Target, a HicA family toxin of a type II toxin-antitoxin system from Hyphomicrobiales: MGKTIEKMRANPKADWRIRDVEKACREAGAKFAAPPGGGSHFYVKMDGKRDRLTVPAHKPIKPHYIRQLIRYLQNPDTEL

Starting design, a 78-residue minibinder: GIMSDYEKKKLKRKLRELKELAIRKGKLSKKLSELIEKLQNLFEEKEVDEEKAYDLFTDIMDLMDEQGIDVDEVFRNQ

This is the structural model for those sequences.
């Protein structure tokens, strides 16, 4: 059950941080990776999807990134 | 790291879609146009720094959001 995603869906405008994105990814079984060179963008990848999602670590994370994250994690088949 | 050809093509396509969106909304400001051009020029380098490219792409989306453009229109599943 994606508890963090449900909270994000209910209020995308809340003060979401990169740690919350990591938690949502972990609950969904998605890979979450920091850039090795110390950049400000994190990468989200689900097995079975060709594309990854990039999310900036700037706080607060803007709601459009939160909506993109929700769709990415909950809609695995539409790109095929 | 160095941006792969696949990631570069993907990001170039999204940048084109964002530019087209700003034009449709009548909000392709001078500042926004300059940022877009800067990223377009970066894509022409022999090796494109992935983090630098995503920093510029994020700056573009953030400026569009500040201007009242719903950038999510580019990322909704089609």
């Amino acid at each position: 059950m994606g508890k963090t995603i449900e909270k994000m869906r209910a209020n995308p405008k809340a003060d979401w941080r990169i740690r919350d994105v990591e938690k949502a990814c972990r609950e969904a079984g998605a890979k979450f990776a920091a850039p090795p060179g110390g950049g400000s963008h994190f990468y989200v990848k689900m097995d079975g999807k060709r594309d990854r999602l990039t999310v900036p670590a700037h706080k607060p994370i803007k709601p459009h990134y939160i909506r993109q994250l929700i769709r990415y994690l909950q809609n695995p088949d539409t790109e095929l | 790291g160095i941006m792969s050809d696949y990631e570069k093509k993907k990001l170039k396509r999204k940048l084109r879609e964002l530019k087209e969106l700003a034009i449709r909304k009548g909000k392709l400001s001078k500042k926004l146009s300059e940022l877009i051009e800067k990223l377009q020029n970066l894509f022409e380098e022999k090796e494109v720094d992935e983090e630098k490219a995503y920093d510029l792409f994020t700056d573009i989306m953030d400026l569009m959001d500040e201007q009242g453009i719903d950038v999510d229109e580019v990322f909704r599943n089609q």

The target site spans strand residues H41, Y43, T54 and P56, neighboring loops that include P35, R50, D51, R52 and K62, and a helix bearing H64, Y65, R67, Q68 and R71. Binder helix 1 meets the R50–R52 loop, helix 3 crosses the strands, and helix 4 faces the target helix.

All structures and binding effects here are computed from modelled interfaces, not measured. Each design mutates the reference, meaning the best binder so far, which is initially the starting design.

Problem: Does D65→E/D72→N improve complementarity with the target?

Solution: No, predicted binding worsens greatly. In the reference, binder D65 and D72 form salt bridges with target K62 and R71. One acid is lengthened and the other neutralized, which may disturb both pairings, but the design cannot be placed reliably enough to tell.

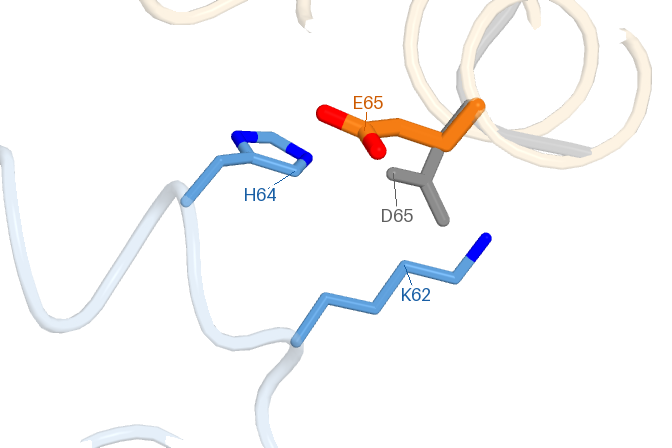
D65→E overlaid on the reference pose near target K62 and H64, with the old side chain gray, the new one orange and target residues blue. The close-ups each come from a single predicted structure, whose polar contacts are dashed; only those that persist from model to model count as bonds in the text.

Problem: Tell me whether E51→N/T58→L binds the target better or worse than the reference.

Solution: Far worse, by prediction. Binder E51 originally lies against target P35 and G39 and hydrogen-bonds to Y43, while binder T58 hydrogen-bonds to target H41 and touches P56. Leucine's side chain cannot make that bond, though without a dependable pose the cause stays uncertain.

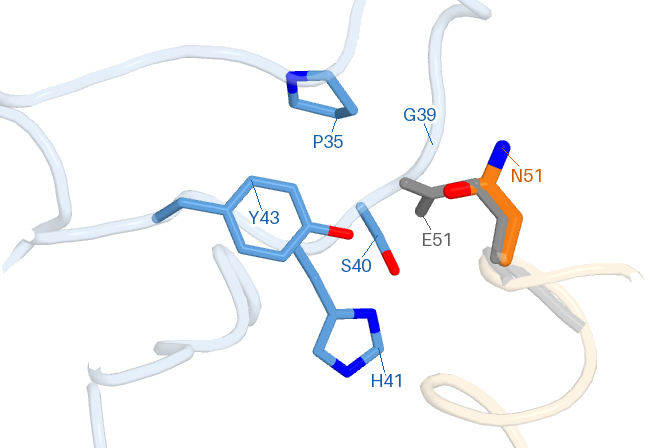
E51→N overlaid on the reference pose near target P35, H41 and Y43.

Problem: Suppose someone swaps in T58→H/Q78→N. Is that an upgrade for binding?

Solution: Yes, a predicted upgrade, and this becomes the reference. Binder H58 keeps threonine's packing against target H41 and P56, adds T54 and Y65, and hydrogen-bonds to T54 instead of H41. Its larger polar ring seems suited to bridging strand and helix. Binder residue 78 makes no lasting contact in either form, so histidine is the likelier contributor.

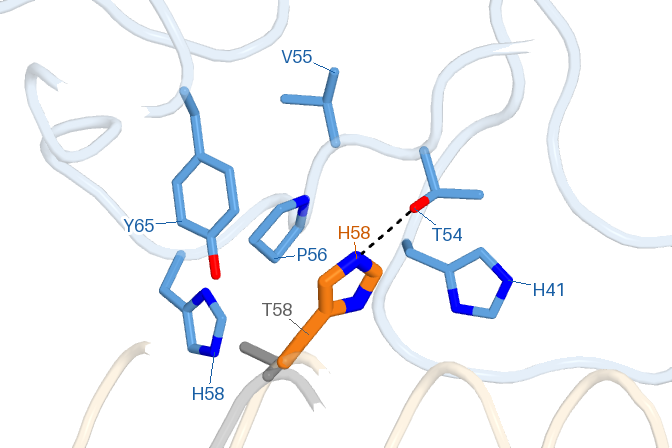
T58→H beside target H41, T54, P56 and Y65.

Problem: I'm curious whether E51→L/Y54→S holds the target more firmly than the reference does.

Solution: No, less firmly in the prediction. Binder L51 keeps contact with target P35 but loses H41. Binder Y54 rests on target Y43 and T54, whereas little serine only grazes H41 and T54. Thinner packing over the strands plausibly explains the decline.

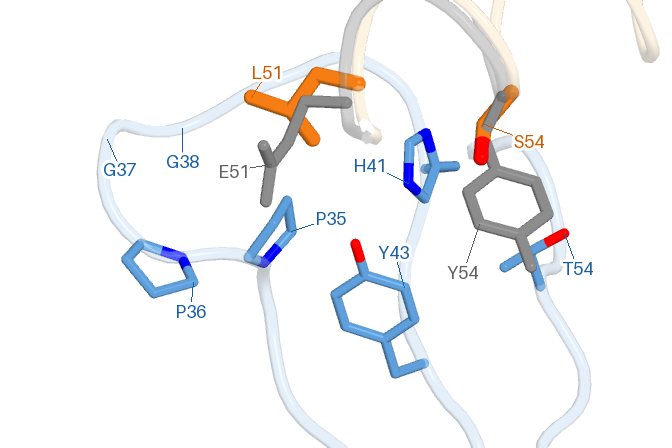
E51→L/Y54→S near target P35, H41, Y43 and T54.

Problem: Relative to the reference, is M61→I/F75→L expected to raise or lower binding?

Solution: Raise it, most likely, and both mutations carry forward. Binder I61 contacts target H64 and Y65, as methionine does. Binder F75 reaches only target Q68, but L75 nestles among H64, Y65 and Q68, with a backbone hydrogen bond to Q68. Leucine may fit this helical surface better than a rigid ring, offsetting lost salt bridges to target K62 and R71.

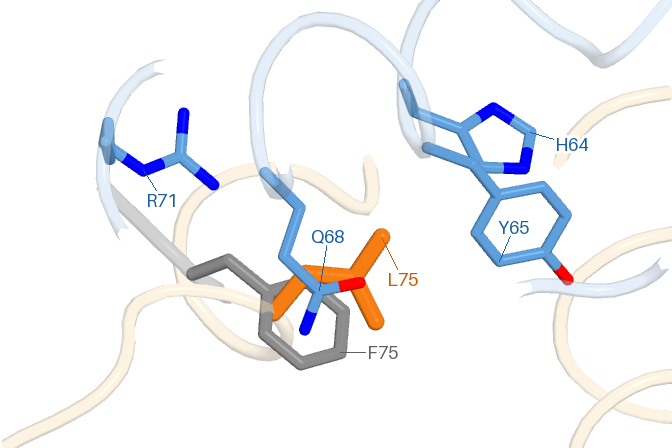
F75→L beside target H64, Y65 and Q68.

Problem: Does Y6→K/H58→S make this binder stickier to the target?

Solution: No, it is predicted to be far less sticky. The mutations remove two rings: binder Y6, which packs and hydrogen-bonds with target R50 and D51, and binder H58, which spans strand and helix. Either loss could matter, and no trustworthy pose emerges to distinguish them.

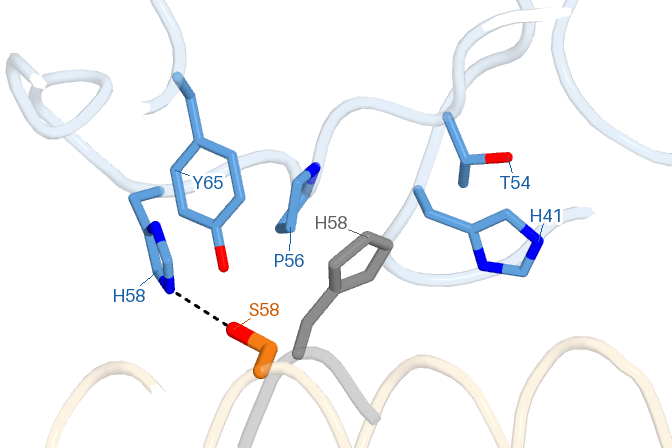
Binder H58→S near target H41, T54, P56 and Y65.

Problem: Does D72→I/L75→Y give a more complementary interface?

Solution: No, computed binding falls sharply. Binder I72 touches target R67, Q68 and R71 but sacrifices aspartate's salt bridge to R67. Binder Y75 leaves target H64, Y65 and Q68 for L80, suggesting that the bulky ring fits poorly in leucine's place.

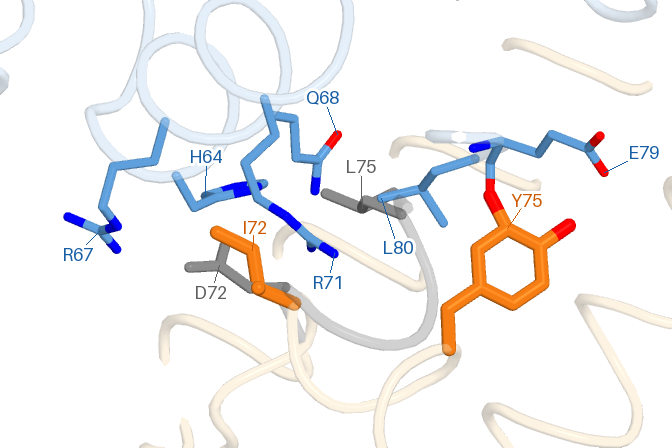
D72→I/L75→Y near target H64, R67, Q68 and L80, with the old binder overlaid on the new pose.

Problem: Tell me whether E51→Q/D55→N leaves binding better or worse.

Solution: Neither; predicted binding is about equal, so the reference stays. Binder Q51 hydrogen-bonds to target Y43 and the backbone of S40 and H41, while binder N55 retains bonds to S40 and H41. Since amides can stand in for both acids, hydrogen bonding appears more important here than charge.

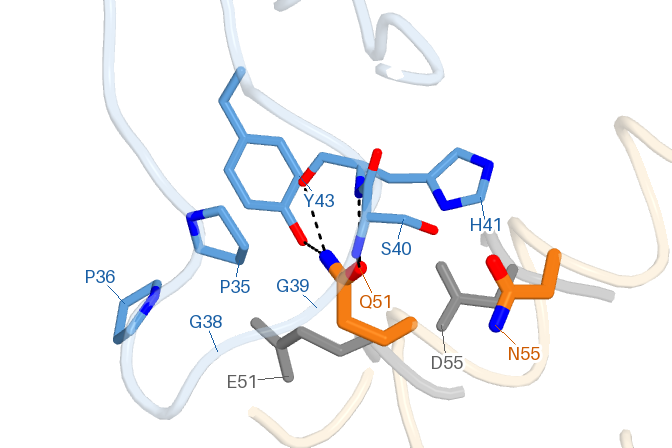
E51→Q/D55→N beside target S40, H41 and Y43.

Problem: Suppose L75→F/R76→Y is swapped in. Is that an upgrade?

Solution: No, a predicted downgrade. Binder Y76 removes a positive charge near target R71 and lies against Q68, R71 and T78. However, binder F75 keeps only target H64 of leucine's partners, and binder I61 loses H64. These losses may outweigh any relief of repulsion.

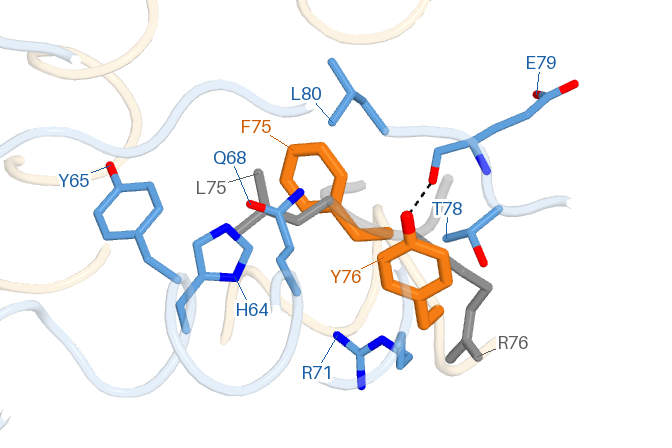
L75→F/R76→Y near target H64, Q68, R71 and T78.

Problem: I'd appreciate your insight: does V71→T/R76→W grip the target more firmly?

Solution: No, the modelled grip is much weaker. Binder V71 leans on target H64, a contact the more polar threonine fails to hold. Binder W76 meets target R71, but binder L75 loses target H64 and Y65. Either mutation could be unsettling helix 4.

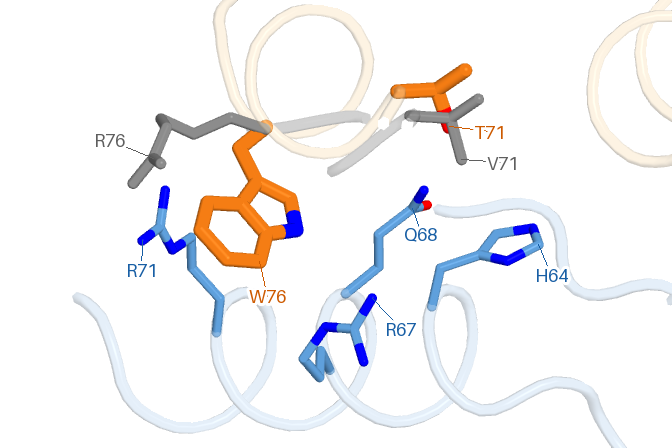
V71→T/R76→W beside target H64, Q68 and R71.

Problem: Should E51→M/L75→H be expected to raise or lower binding relative to the reference?

Solution: Lower it greatly, the prediction says. Binder M51 touches only target G39, giving up P35, G37, G38 and H41. Binder H75 hydrogen-bonds to target H64 and Q68, but neither it nor binder I61 packs against target Y65. The new polar bonds apparently cannot repay the losses across both patches.

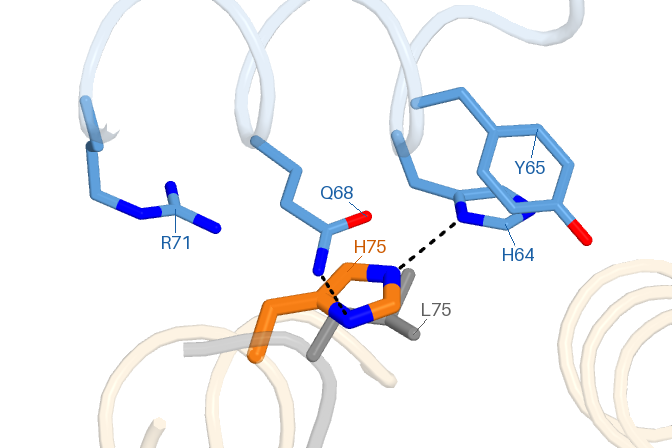
L75→H near target H64, Y65 and Q68.

Problem: Does K9→R/L75→F make the binder stickier?

Solution: No, less sticky, as computed. Neither lysine nor arginine at binder position 9 steadily engages the target. Binder F75 retains only packing against target Q68, losing H64 and Y65. That points toward phenylalanine as the liability, even though salt bridges to target K62 and R71 return.

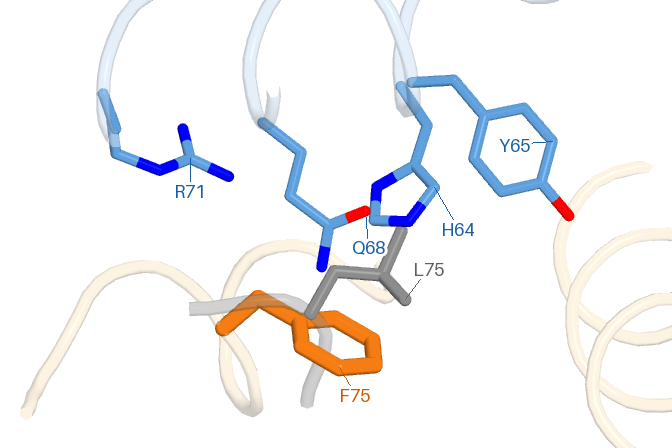
L75→F beside target H64, Y65, Q68 and R71.

Problem: Does Y54→Q/L75→S improve the fit to the target?

Solution: No, predicted binding is much worse. Binder Q54 preserves packing with target H41 and T54 and adds a hydrogen bond to T54. Binder S75 bonds to target R71 but abandons H64, Y65 and Q68, making the loss of leucine's hydrophobic bulk the more plausible cause.

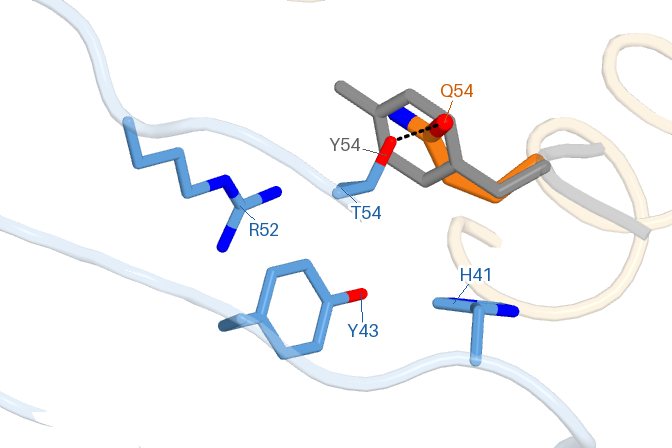
Y54→Q near target H41, Y43 and T54.

Problem: Tell me whether E51→D/D62→G binds better or worse than the reference.

Solution: Neither; the two look about equal in prediction, and the reference stands. Binder D51 hydrogen-bonds to target Y43 and the G37 backbone. Glycine forfeits binder D62's contacts with target K62 and Y65, while binder D65 gains a salt bridge to K62, which may compensate.

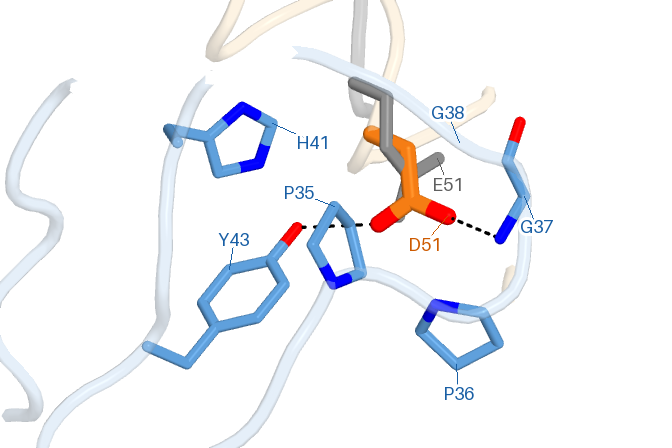
E51→D beside target P35, G37 and Y43.

Problem: Suppose someone introduces Y54→T/D65→S. Is binding upgraded?

Solution: No, the prediction is more of a wash, and neither mutation is kept. Threonine at binder position 54 still contacts target H41 and T54, so an aromatic ring seems optional there. Binder S65 only brushes target H64, where aspartate packs, at little apparent cost.

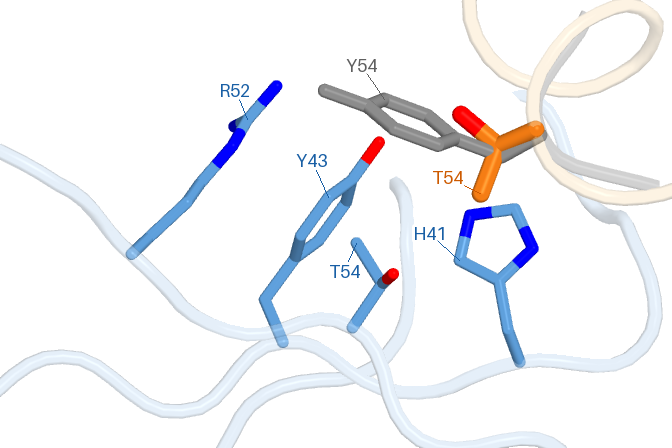
Binder Y54→T near target H41, Y43 and T54.

Problem: I wonder whether H58→T/L75→F leaves the target more firmly bound.

Solution: No, far less firmly, by prediction. Binder T58 hydrogen-bonds to target H41 and touches P56 but loses T54 and Y65, while binder F75 reaches only target Q68. The drop exceeds that of K9→R/L75→F, suggesting that binder H58 makes its own contribution.

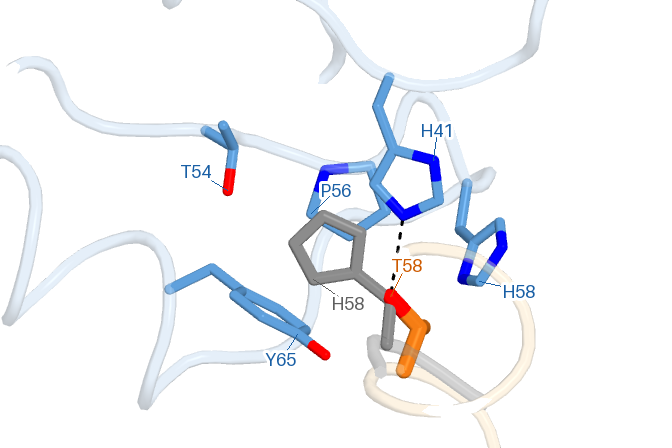
Binder H58→T beside target H41, T54, P56 and Y65.

Problem: Compared with the reference, is G1→N/R76→L expected to raise or lower binding?

Solution: Raise it, most likely, and this becomes the reference. Binder R76 holds a positive charge near target R71. Leucine removes that charge, packs against target Q68 and R71, and makes a backbone hydrogen bond to R71. Binder N1 also gains contact with target P36, so both mutations may help.

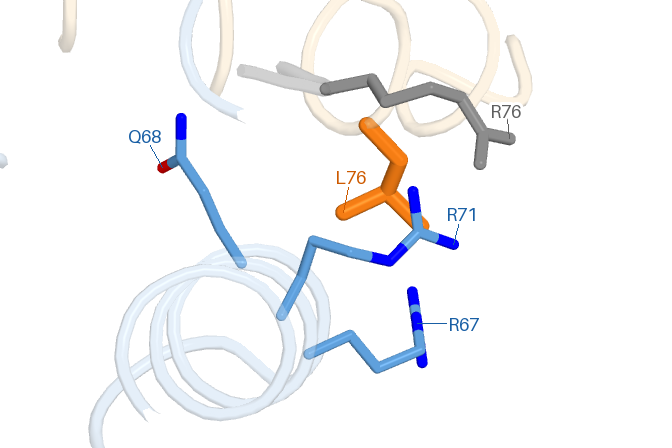
R76→L near target R67, Q68 and R71.

Problem: Is the binder stickier with E50→R/D62→N?

Solution: No, it is computed to be much less sticky. Binder E50 forms a salt bridge with target R52 and a hydrogen bond with Y43; arginine touches Y43 but sets like charges together. Binder N62 keeps target K62 and H64 but loses Y65. Because an earlier design tolerates glycine at binder position 62, the charge reversal is the stronger suspect.

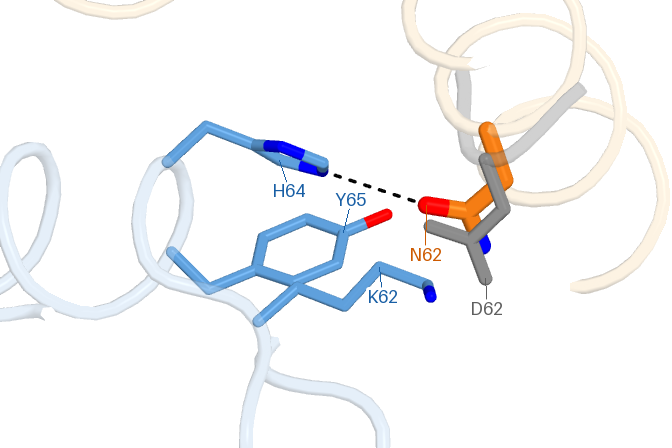
D62→N beside target K62, H64 and Y65.

The best design carries G1→N/T58→H/M61→I/F75→L/R76→L/Q78→N and is predicted to bind far better than the start, with a confidently modelled interface: NIMSDYEKKKLKRKLRELKELAIRKGKLSKKLSELIEKLQNLFEEKEVDEEKAYDLFHDIIDLMDEQGIDVDEVLLNN

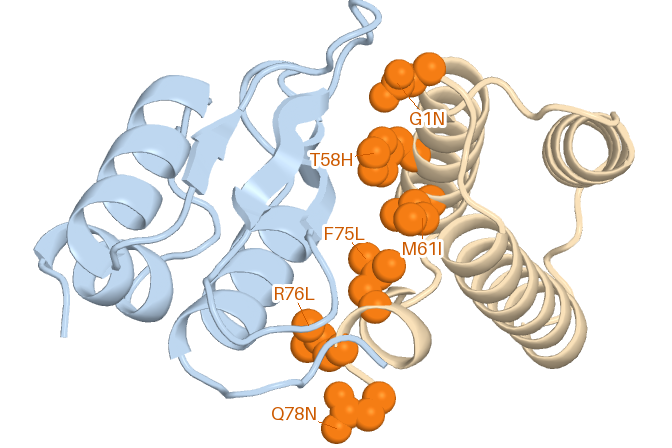
The final complex, with the target pale blue, the binder pale orange and side chains that differ from the start as orange spheres.

Because mutations come in pairs, individual preferences are inferences. The predictions favor histidine at binder position 58, spanning target H41, T54, P56 and Y65. Along the target helix, they favor aliphatic binder residues: I61 and V71 against target H64, L75 against H64 and Q68, and L76 against Q68 and R71.

Around this core, the favored design pairs binder E7 and E50 with target R52, and binder Y6 and K10 with target D51. Binder positions 51 and 55 accept acids or the Q51/N55 pair, position 54 accepts tyrosine or threonine, and positions 62 and 65 can shrink in some combinations. The predictions disfavor designs with aromatic or polar residues at binder position 75, small replacements for binder H58, or positive charge facing target R52 or R71.